# Edits to a minibinder against a DUF5606 domain-containing protein

The target was a DUF5606 domain-containing protein from Reichenbachiellaceae.

Target sequence: MAAINLQKIVAVKGQPGLFHLINYNSKGYFLQPFEGGATRFFSNEKGKVLAVGNVDLKLKEGSINSLQIFLQMKDTEVPSQNTSNDDISFFFEQLIPNLDDSVAPSHLEKVWKWYHLIADQYQMHDLVNDEDDGLNII

Starting binder sequence: SDEEYYGGLSPEEREEAELQTELINLFQRFVKNAQSDSPEDLREAGRIFKEMFENPAFKEMKGDLIEQMPSRKALRIFLFYLRLYESQ

Structure prediction before any mutation:
Amino acid sequence: MAAINLQKIVAVKGQPGLFHLINYNSKGYFLQPFEGGATRFFSNEKGKVLAVGNVDLKLKEGSINSLQIFLQMKDTEVPSQNTSNDDISFFFEQLIPNLDDSVAPSHLEKVWKWYHLIADQYQMHDLVNDEDDGLNII
Amino acid sequence: SDEEYYGGLSPEEREEAELQTELINLFQRFVKNAQSDSPEDLREAGRIFKEMFENPAFKEMKGDLIEQMPSRKALRIFLFYLRLYESQ
């Protein structure tokens, strides 16, 4: 059973959903949408492409990485798609009691959406976050 | 729009990115066909390989394609065609 690296799952500013990182070069990234279809190139404009594995939520002291957040979520009743933003915020407040008050509800909604997109494709116990595994990818 | 994908690239850099993107999409189709037991799919893999070989980015990228091959069957078929076309 192959590990699925969160460093190879990316979000693109202005684009819905998540992408698989297929390959990259010095000028940008070759990304394939989770829903499938053709791989497309996205240039490496500052801040446009973000690896899910690089996303943290701020804690009152420190931070918690996306992998740890997803692993905690899998053992709970994660809110479904018919859930209000208030319910999503309440869920995370219960899940992560030391979450910093500055964390915007929109950031929580984004993490919640990513969880569902990833869970539709993968088992959470197959996920890793390996910063060294981004080289020579197709 | 295309500017959203290629912002910050010269026309030459954009052309190279387009060739590499085409090659990656061909490779993904090649692997899908090469993993099939269907003779029609295997013939299609051969046609796709020709298109990959003719792509100007192929020579530069072939090592990466080999390293990232997802199956031994697809790898054997890829190497068969690589040897065939390079021997010409």

All structures and binding effects described here were computed, not measured.

## 1. Ile24Val + Gln68Glu

The binding prediction for Ile24Val + Gln68Glu was a large loss, and the starting design was retained. Ile24, in binder helix 2, had rested against target Phe30 and Thr39, whereas Gln68, in helix 4, had no stable partner. The mutant could not be placed reliably on the target, leaving the effects of a shorter hydrophobe and an added charge unresolved.

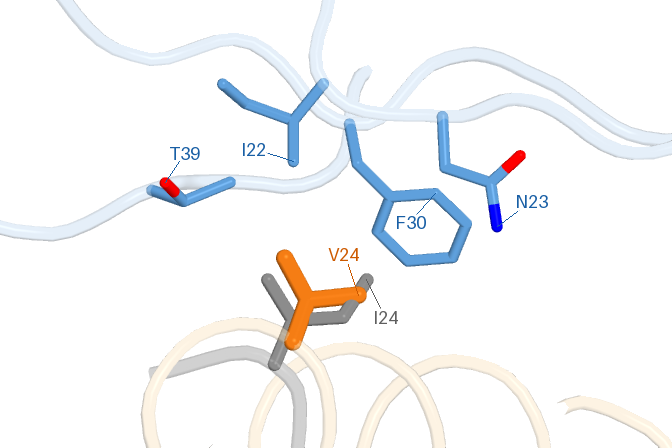
Ile24Val near target Ile22, Asn23, Phe30 and Thr39, with the old side chain gray, the new one orange and target residues blue. Throughout, dashed lines are the polar contacts of just the one model drawn; a bond that most other predictions lack is treated as absent in the text.

## 2. Ile24Val

The Ile24Val mutant was predicted to engage the target less strongly than the best design so far. Its binding position was also uncertain. Valine is a carbon shorter than isoleucine and probably covered target Phe30 and Thr39 less fully. The loss was smaller than in mutant 1, suggesting that Glu68 had added a penalty there.

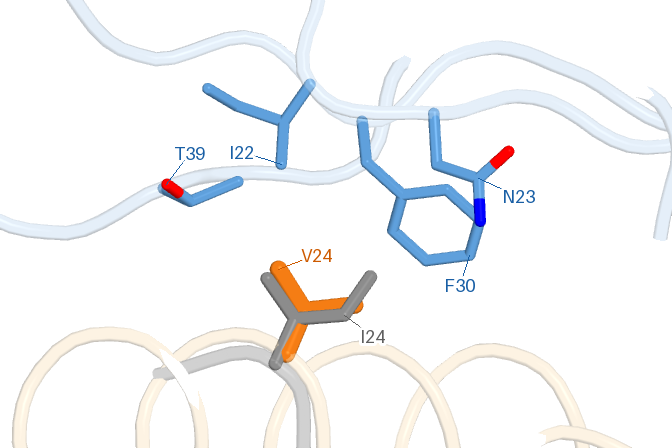
Ile24Val beside target Ile22, Asn23, Phe30 and Thr39.

## 3. Tyr6Asp + Gly7Ile + Leu65Phe

With Tyr6Asp + Gly7Ile + Leu65Phe, modelled binding worsened. Tyr6, in binder helix 1, had packed against target Phe41, and the backbone of loop residue Gly7 had hydrogen-bonded to target Ser43. Binder Leu65 had no lasting contact. No dependable complex emerged. Trading an aromatic ring for a carboxylate or stiffening the loop could each have contributed.

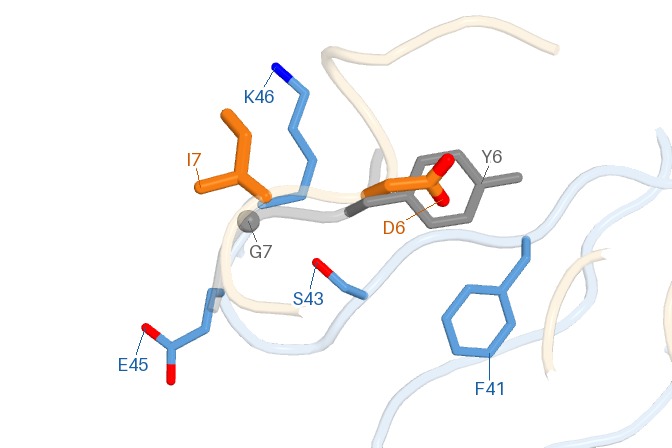
Gly7Ile and Tyr6Asp with target Phe41, Ser43, Glu45 and Lys46.

## 4. Gln68Met

Predicted engagement of the target by the Gln68Met mutant strengthened, making it the best design so far. Where glutamine had found no steady partner, methionine grazed target Ile22, and binder Asp64 gained a hydrogen bond to target Asn23. A flexible, nonpolar side chain may have helped helix 4 settle against this edge of the target strand.

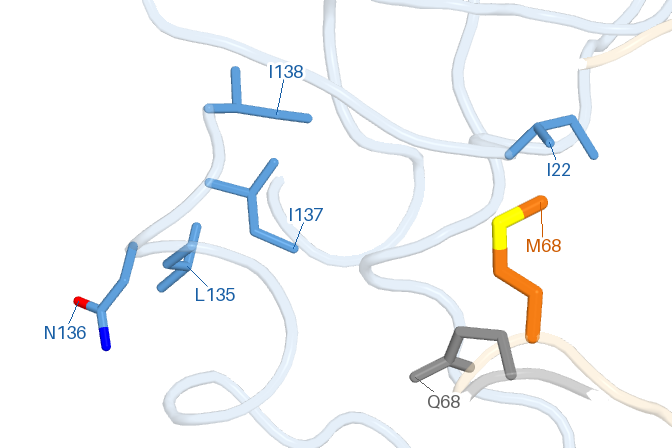
Gln68Met with target Ile22, Leu135, Asn136, Ile137 and Ile138.

## 5. Gln20Leu + Thr21Ser

The computed result for Gln20Leu + Thr21Ser was a large loss of binding. Binder Gln20 had hydrogen-bonded to target Asn25 while lying against Phe30, and binder Thr21 had brushed target Phe30, Thr39, Arg40 and Phe41. The mutant had no well-defined placement. Leucine cannot form the side-chain hydrogen bond and serine lacks threonine's methyl group, so either might have mattered.

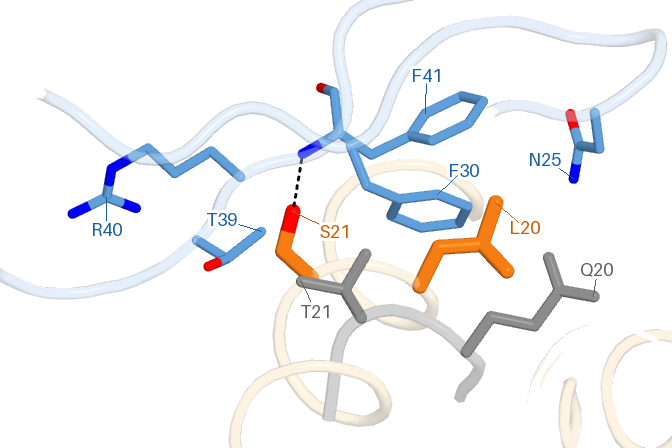
Thr21Ser and Gln20Leu with target Asn25, Phe30, Thr39, Arg40 and Phe41.

## 6. Ile24Ala

The Ile24Ala mutant was expected to bind far less strongly than the best design so far. No reliable binding position was found. Alanine removed most of the side chain that had covered target Phe30 and Thr39. Together with the milder loss for valine, this suggested that the patch needed substantial nonpolar bulk.

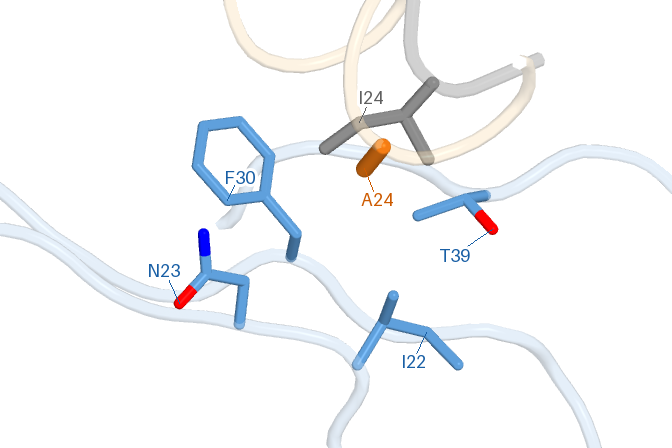
Ile24Ala near target Ile22, Asn23, Phe30 and Thr39.

## 7. Arg29Glu

With Arg29Glu, predicted binding held about level, and the edit was not carried forward. Neither side chain at this helix 2 position contacted the target consistently, which probably explained why reversing the charge was tolerated. Binder Met68 gained packing against target Asn23 without evident benefit.

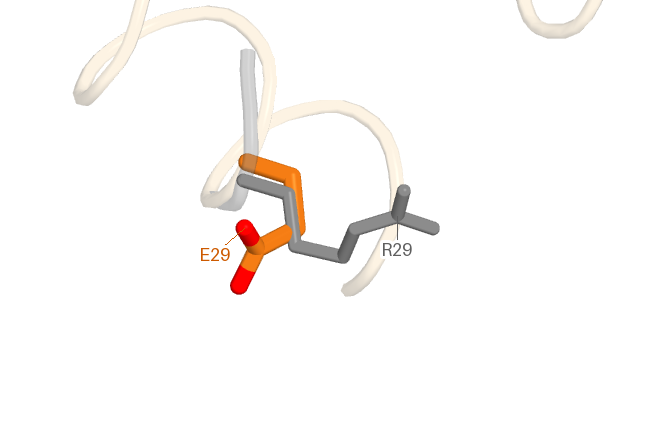
Arg29Glu, with no target residue close enough to be drawn.

## 8. Tyr6Trp + Glu13Asp + Thr21Ile

Modelled engagement by the Tyr6Trp + Glu13Asp + Thr21Ile mutant fell sharply. Glu13, in binder helix 2, had packed against target Lys27 and formed a salt bridge with it, while binder Tyr6 and Thr21 had both adjoined target Phe41. The new complex was poorly defined. Aspartate may have been too short for the bridge, or the larger residues may have crowded the interface.

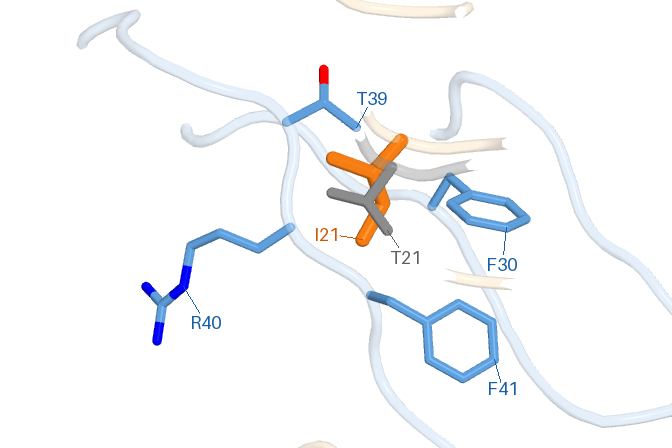
Thr21Ile with target Phe30, Thr39, Arg40 and Phe41.

## 9. Tyr5Arg + Leu9Ile + Glu13Arg

The binding prediction for Tyr5Arg + Leu9Ile + Glu13Arg was a large loss. The backbone of binder Tyr5 had hydrogen-bonded to target Ser43, and binder Leu9 and Glu13 had both met target Lys27. The mutant's position could not be established. Arg13 replaced a salt-bridge partner with a like charge, a plausible but unisolated cause.

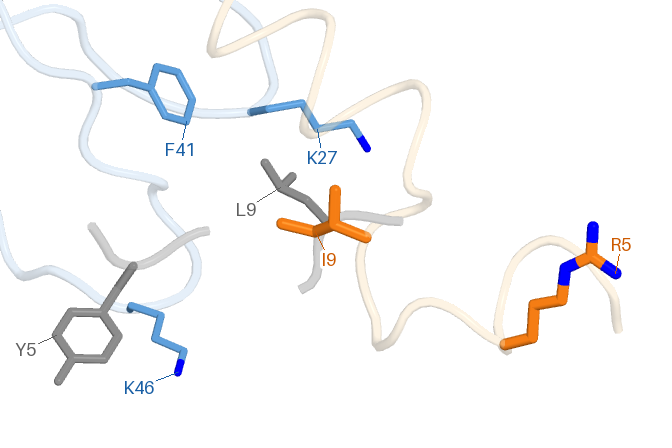
Tyr5Arg and Leu9Ile, overlaid on the earlier design's pose, with target Lys27, Phe41 and Lys46.

## 10. Ala17Ser + Gln20Ser + Thr21Tyr

The Ala17Ser + Gln20Ser + Thr21Tyr mutant was predicted to bind much more weakly than the best design so far. No trustworthy placement was obtained. Binder Ala17 had sat against target Phe41, where a hydroxyl might fit poorly. Ser20 probably could not reach target Asn25 as glutamine had, and Tyr21 may have been too large for threonine's place beside target Phe30.

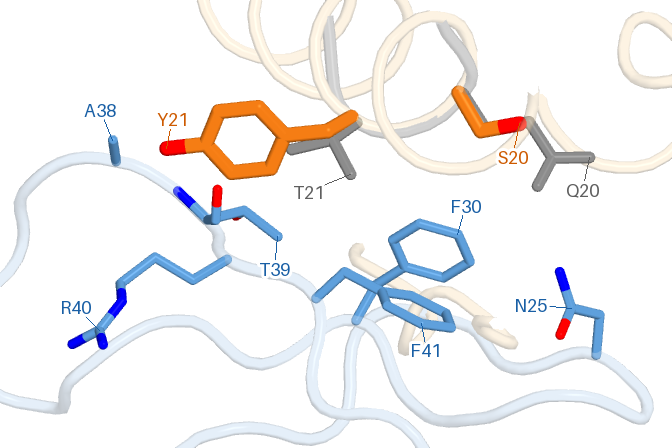
Thr21Tyr and Gln20Ser, overlaid on the earlier design's pose, with target Asn25, Phe30, Ala38, Thr39, Arg40 and Phe41.

## 11. Gln28Leu

With Gln28Leu, computed binding worsened. Gln28, in binder helix 2, had hydrogen-bonded to target Thr39, whereas leucine only skimmed target Gln32 and Thr39. Such light contact apparently did not repay the lost bond, indicating a preference for a polar side chain here.

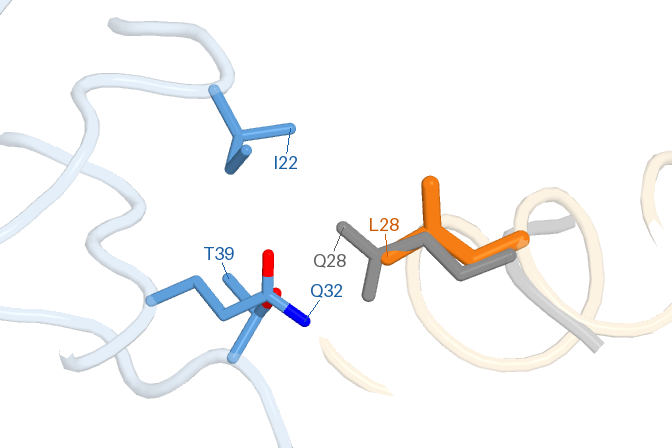
Gln28Leu with target Ile22, Gln32 and Thr39.

## 12. Tyr6Leu + Asn25Asp

Predicted engagement by the Tyr6Leu + Asn25Asp mutant dropped steeply. Binder Asn25 had packed against target Ala38 and Thr39 and hydrogen-bonded to the Thr39 backbone. The mutant lacked a credible binding position. Aspartate has no amide with which to donate a hydrogen bond, and Leu6 removed the ring next to target Phe41, so either edit could have been responsible.

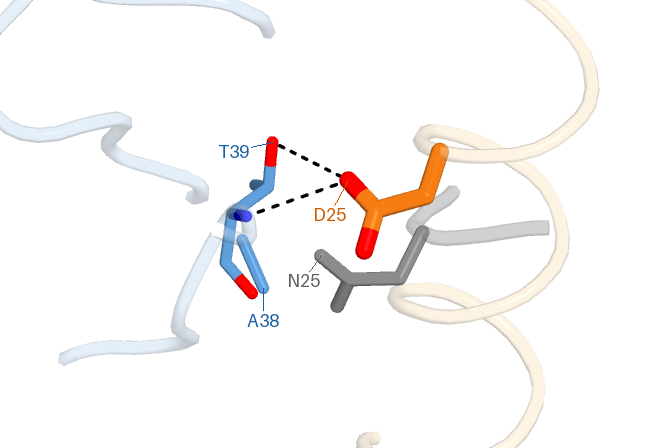
Asn25Asp beside target Ala38 and Thr39.

## 13. Tyr6Trp + Ala17Phe

The modelled result for Tyr6Trp + Ala17Phe was a loss of binding. Binder Trp6 preserved the packing against target Phe41, and binder Phe17 reached target Asn25 and Lys27 as well as alanine's partner, Phe41. These wider contacts did not explain the loss, although the larger rings may have strained the fit.

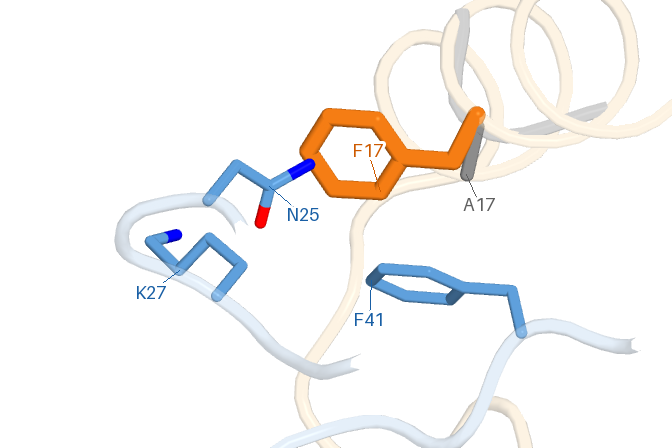
Ala17Phe with target Asn25, Lys27 and Phe41.

## 14. Ile24Leu + Gln28Phe

The Ile24Leu + Gln28Phe mutant was expected to engage the target far less strongly than the best design so far. Its placement was unreliable. Leucine kept isoleucine's volume but altered the shape facing target Phe30 and Thr39, while phenylalanine could not supply glutamine's hydrogen bond to Thr39. Their separate contributions remained unknown.

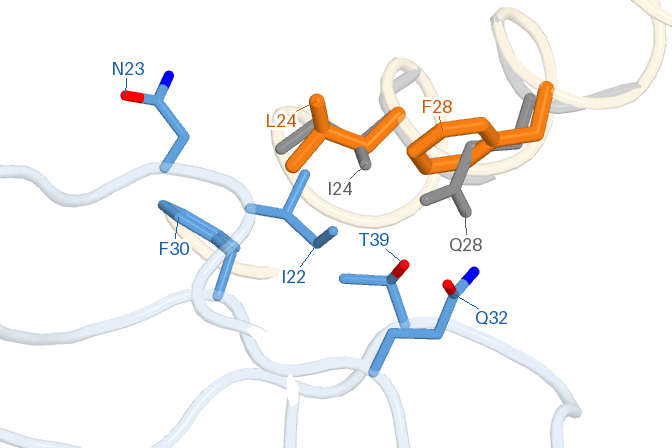
Ile24Leu and Gln28Phe with target Ile22, Asn23, Phe30, Gln32 and Thr39.

## 15. Ile24Val + Gln28Leu

With Ile24Val + Gln28Leu, predicted binding weakened. Binder Val24 retained contact with target Phe30 and Thr39 and joined binder Leu28 against target Ile22, but the hydrogen bond from position 28 to Thr39 disappeared. Binder Asn25 gained a hydrogen bond to target Thr39, and binder Met68 packed against target Asn23. These additions evidently did not rescue edits that had each been unfavorable alone.

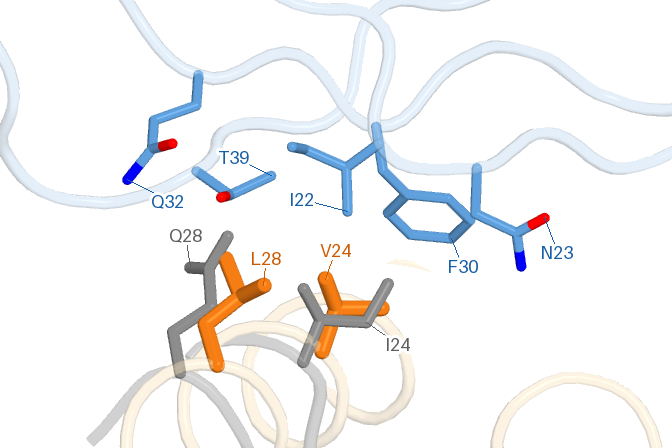
Ile24Val and Gln28Leu with target Ile22, Asn23, Phe30, Gln32 and Thr39.

## 16. Glu13Tyr

Computed engagement by the Glu13Tyr mutant waned. Tyrosine still lay against target Lys27 but could not form glutamate's salt bridge. This single edit suggested that the negative charge mattered beyond packing, consistent with the loss in the mutant carrying Arg13.

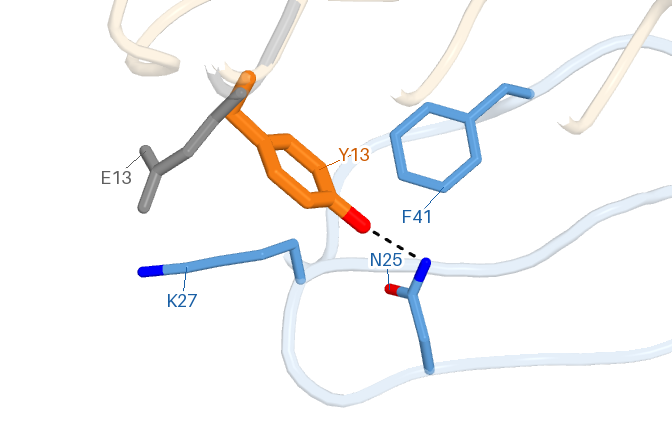
Glu13Tyr with target Asn25, Lys27 and Phe41.

## 17. Tyr5Gln + Glu51Lys + Glu54Gln

The binding prediction for Tyr5Gln + Glu51Lys + Glu54Gln was a large gain, and this mutant became the best design so far. Tyr5 had offered a backbone hydrogen bond to target Ser43. Gln5 bonded to Ser43 through its backbone too, but also hydrogen-bonded to the backbone of target Phe41 and packed against Phe42. Binder Leu9 gained contact with Ser43.

Glutamine's amide plausibly suited the exposed backbone of this strand. Positions 51 and 54, in binder helix 3, had no steady target contact before or after, but their edits made the binder less negative and may have shared in the gain.

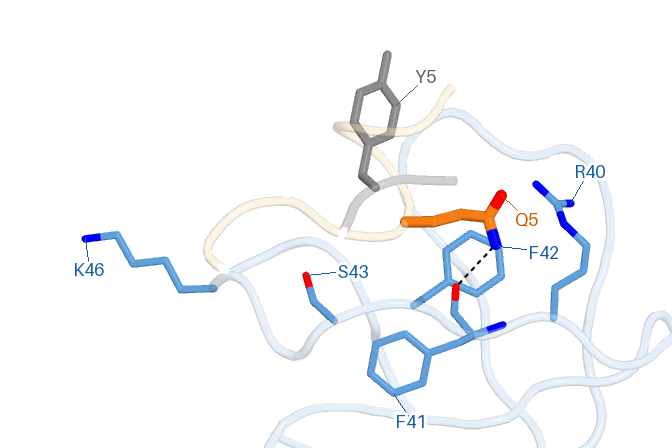
Tyr5Gln with target Arg40, Phe41, Phe42, Ser43 and Lys46.

## 18. Glu4Ala + Arg83Asn

The Glu4Ala + Arg83Asn mutant was predicted to bind more strongly than the best design so far and replaced it. In binder helix 1, the hydrogen bond from Glu4 to target Gln15 gave way to one from the Ala4 backbone to target Lys48. The smaller residue may have let the backbone approach that loop. Position 83, in helix 5, had no stable contact in either form, and neither edit was tested alone.

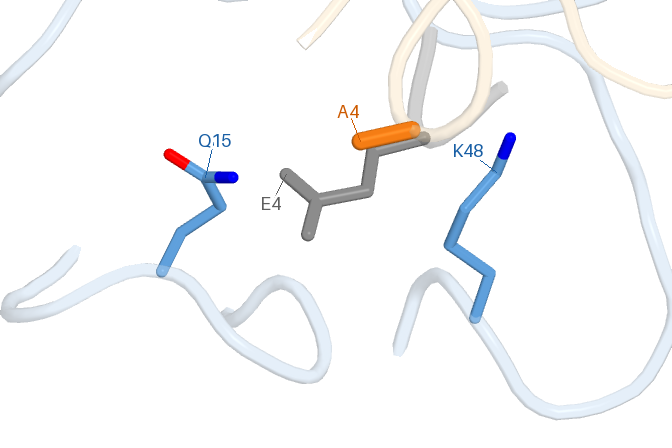
Glu4Ala with target Gln15 and Lys48.

## 19. Gly7Tyr + Gln20Glu + Ile24Met

With Gly7Tyr + Gln20Glu + Ile24Met, modelled binding worsened greatly. Binder Tyr7 kept the backbone hydrogen bond to target Ser43 and added packing against Glu45. Binder Glu20 preserved the contacts with target Asn25 and Phe30, while binder Met24 kept target Phe30 but lost Thr39. That lost packing, a charge beside Phe30 or a less flexible loop could each have contributed.

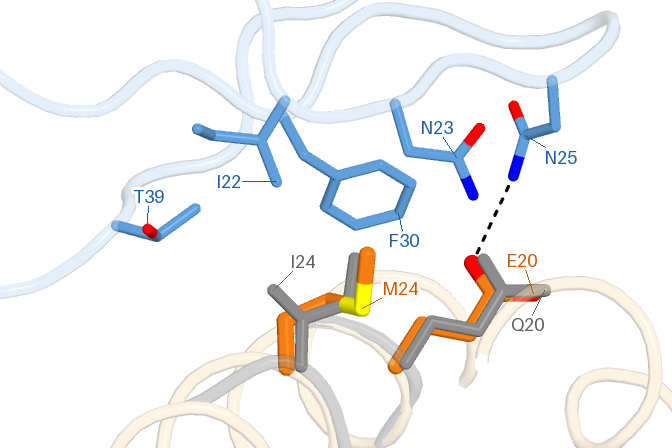
Ile24Met and Gln20Glu with target Ile22, Asn23, Asn25, Phe30 and Thr39.

## Final design and target preferences

Mutant 18 was the best overall and was predicted to bind far better than the starting design, with a confidently modelled interface. It carried Glu4Ala + Tyr5Gln + Glu51Lys + Glu54Gln + Gln68Met + Arg83Asn.

Final binder sequence: SDEAQYGGLSPEEREEAELQTELINLFQRFVKNAQSDSPEDLREAGRIFKKMFQNPAFKEMKGDLIEMMPSRKALRIFLFYLNLYESQ

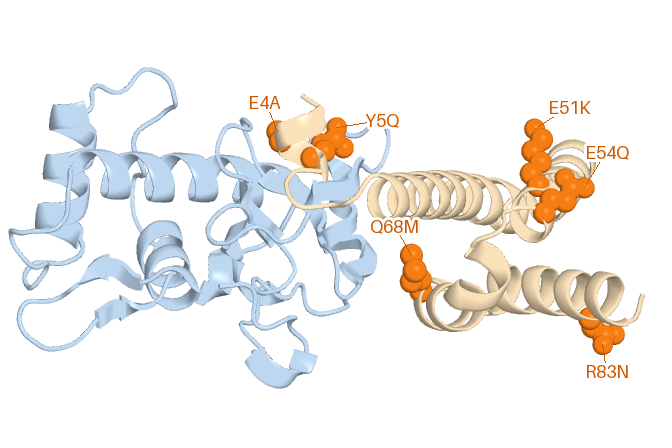
The final complex, with the target pale blue, the binder pale orange and side chains differing from the start shown as orange spheres.

The predictions favored a closely fitted helix 2 across the target's strands. Binder Ile24 covered target Phe30 and Thr39, and every mutant replacing it fared worse. Small residues at binder positions 17 and 21 lay against target Phe41 and Phe30. Around them, the binder amides Gln20, Asn25 and Gln28 formed hydrogen bonds, Gln20 to target Asn25 and the others to target Thr39. Binder Glu13, flanked by Leu9, supplied a negative charge for target Lys27.

Near the binder's N terminus, the favored arrangement placed Gln5 along target Phe41 to Ser43, Tyr6 against Phe41, and the Gly7 and Ala4 backbones toward Ser43 and Lys48, respectively. In helix 4, nonpolar Met68 was preferred to glutamine and accompanied a hydrogen bond from binder Asp64 to target Asn23, although its own contacts were marginal.

The predictions argued most directly against shrinking binder Ile24, removing the charge at position 13 or making position 28 hydrophobic. Combined edits also cautioned against bulk at binder positions 17 and 21 and against replacing Tyr6, Gly7, Gln20 or Asn25. Added packing did not compensate in mutants that gave up a hydrogen bond at position 28.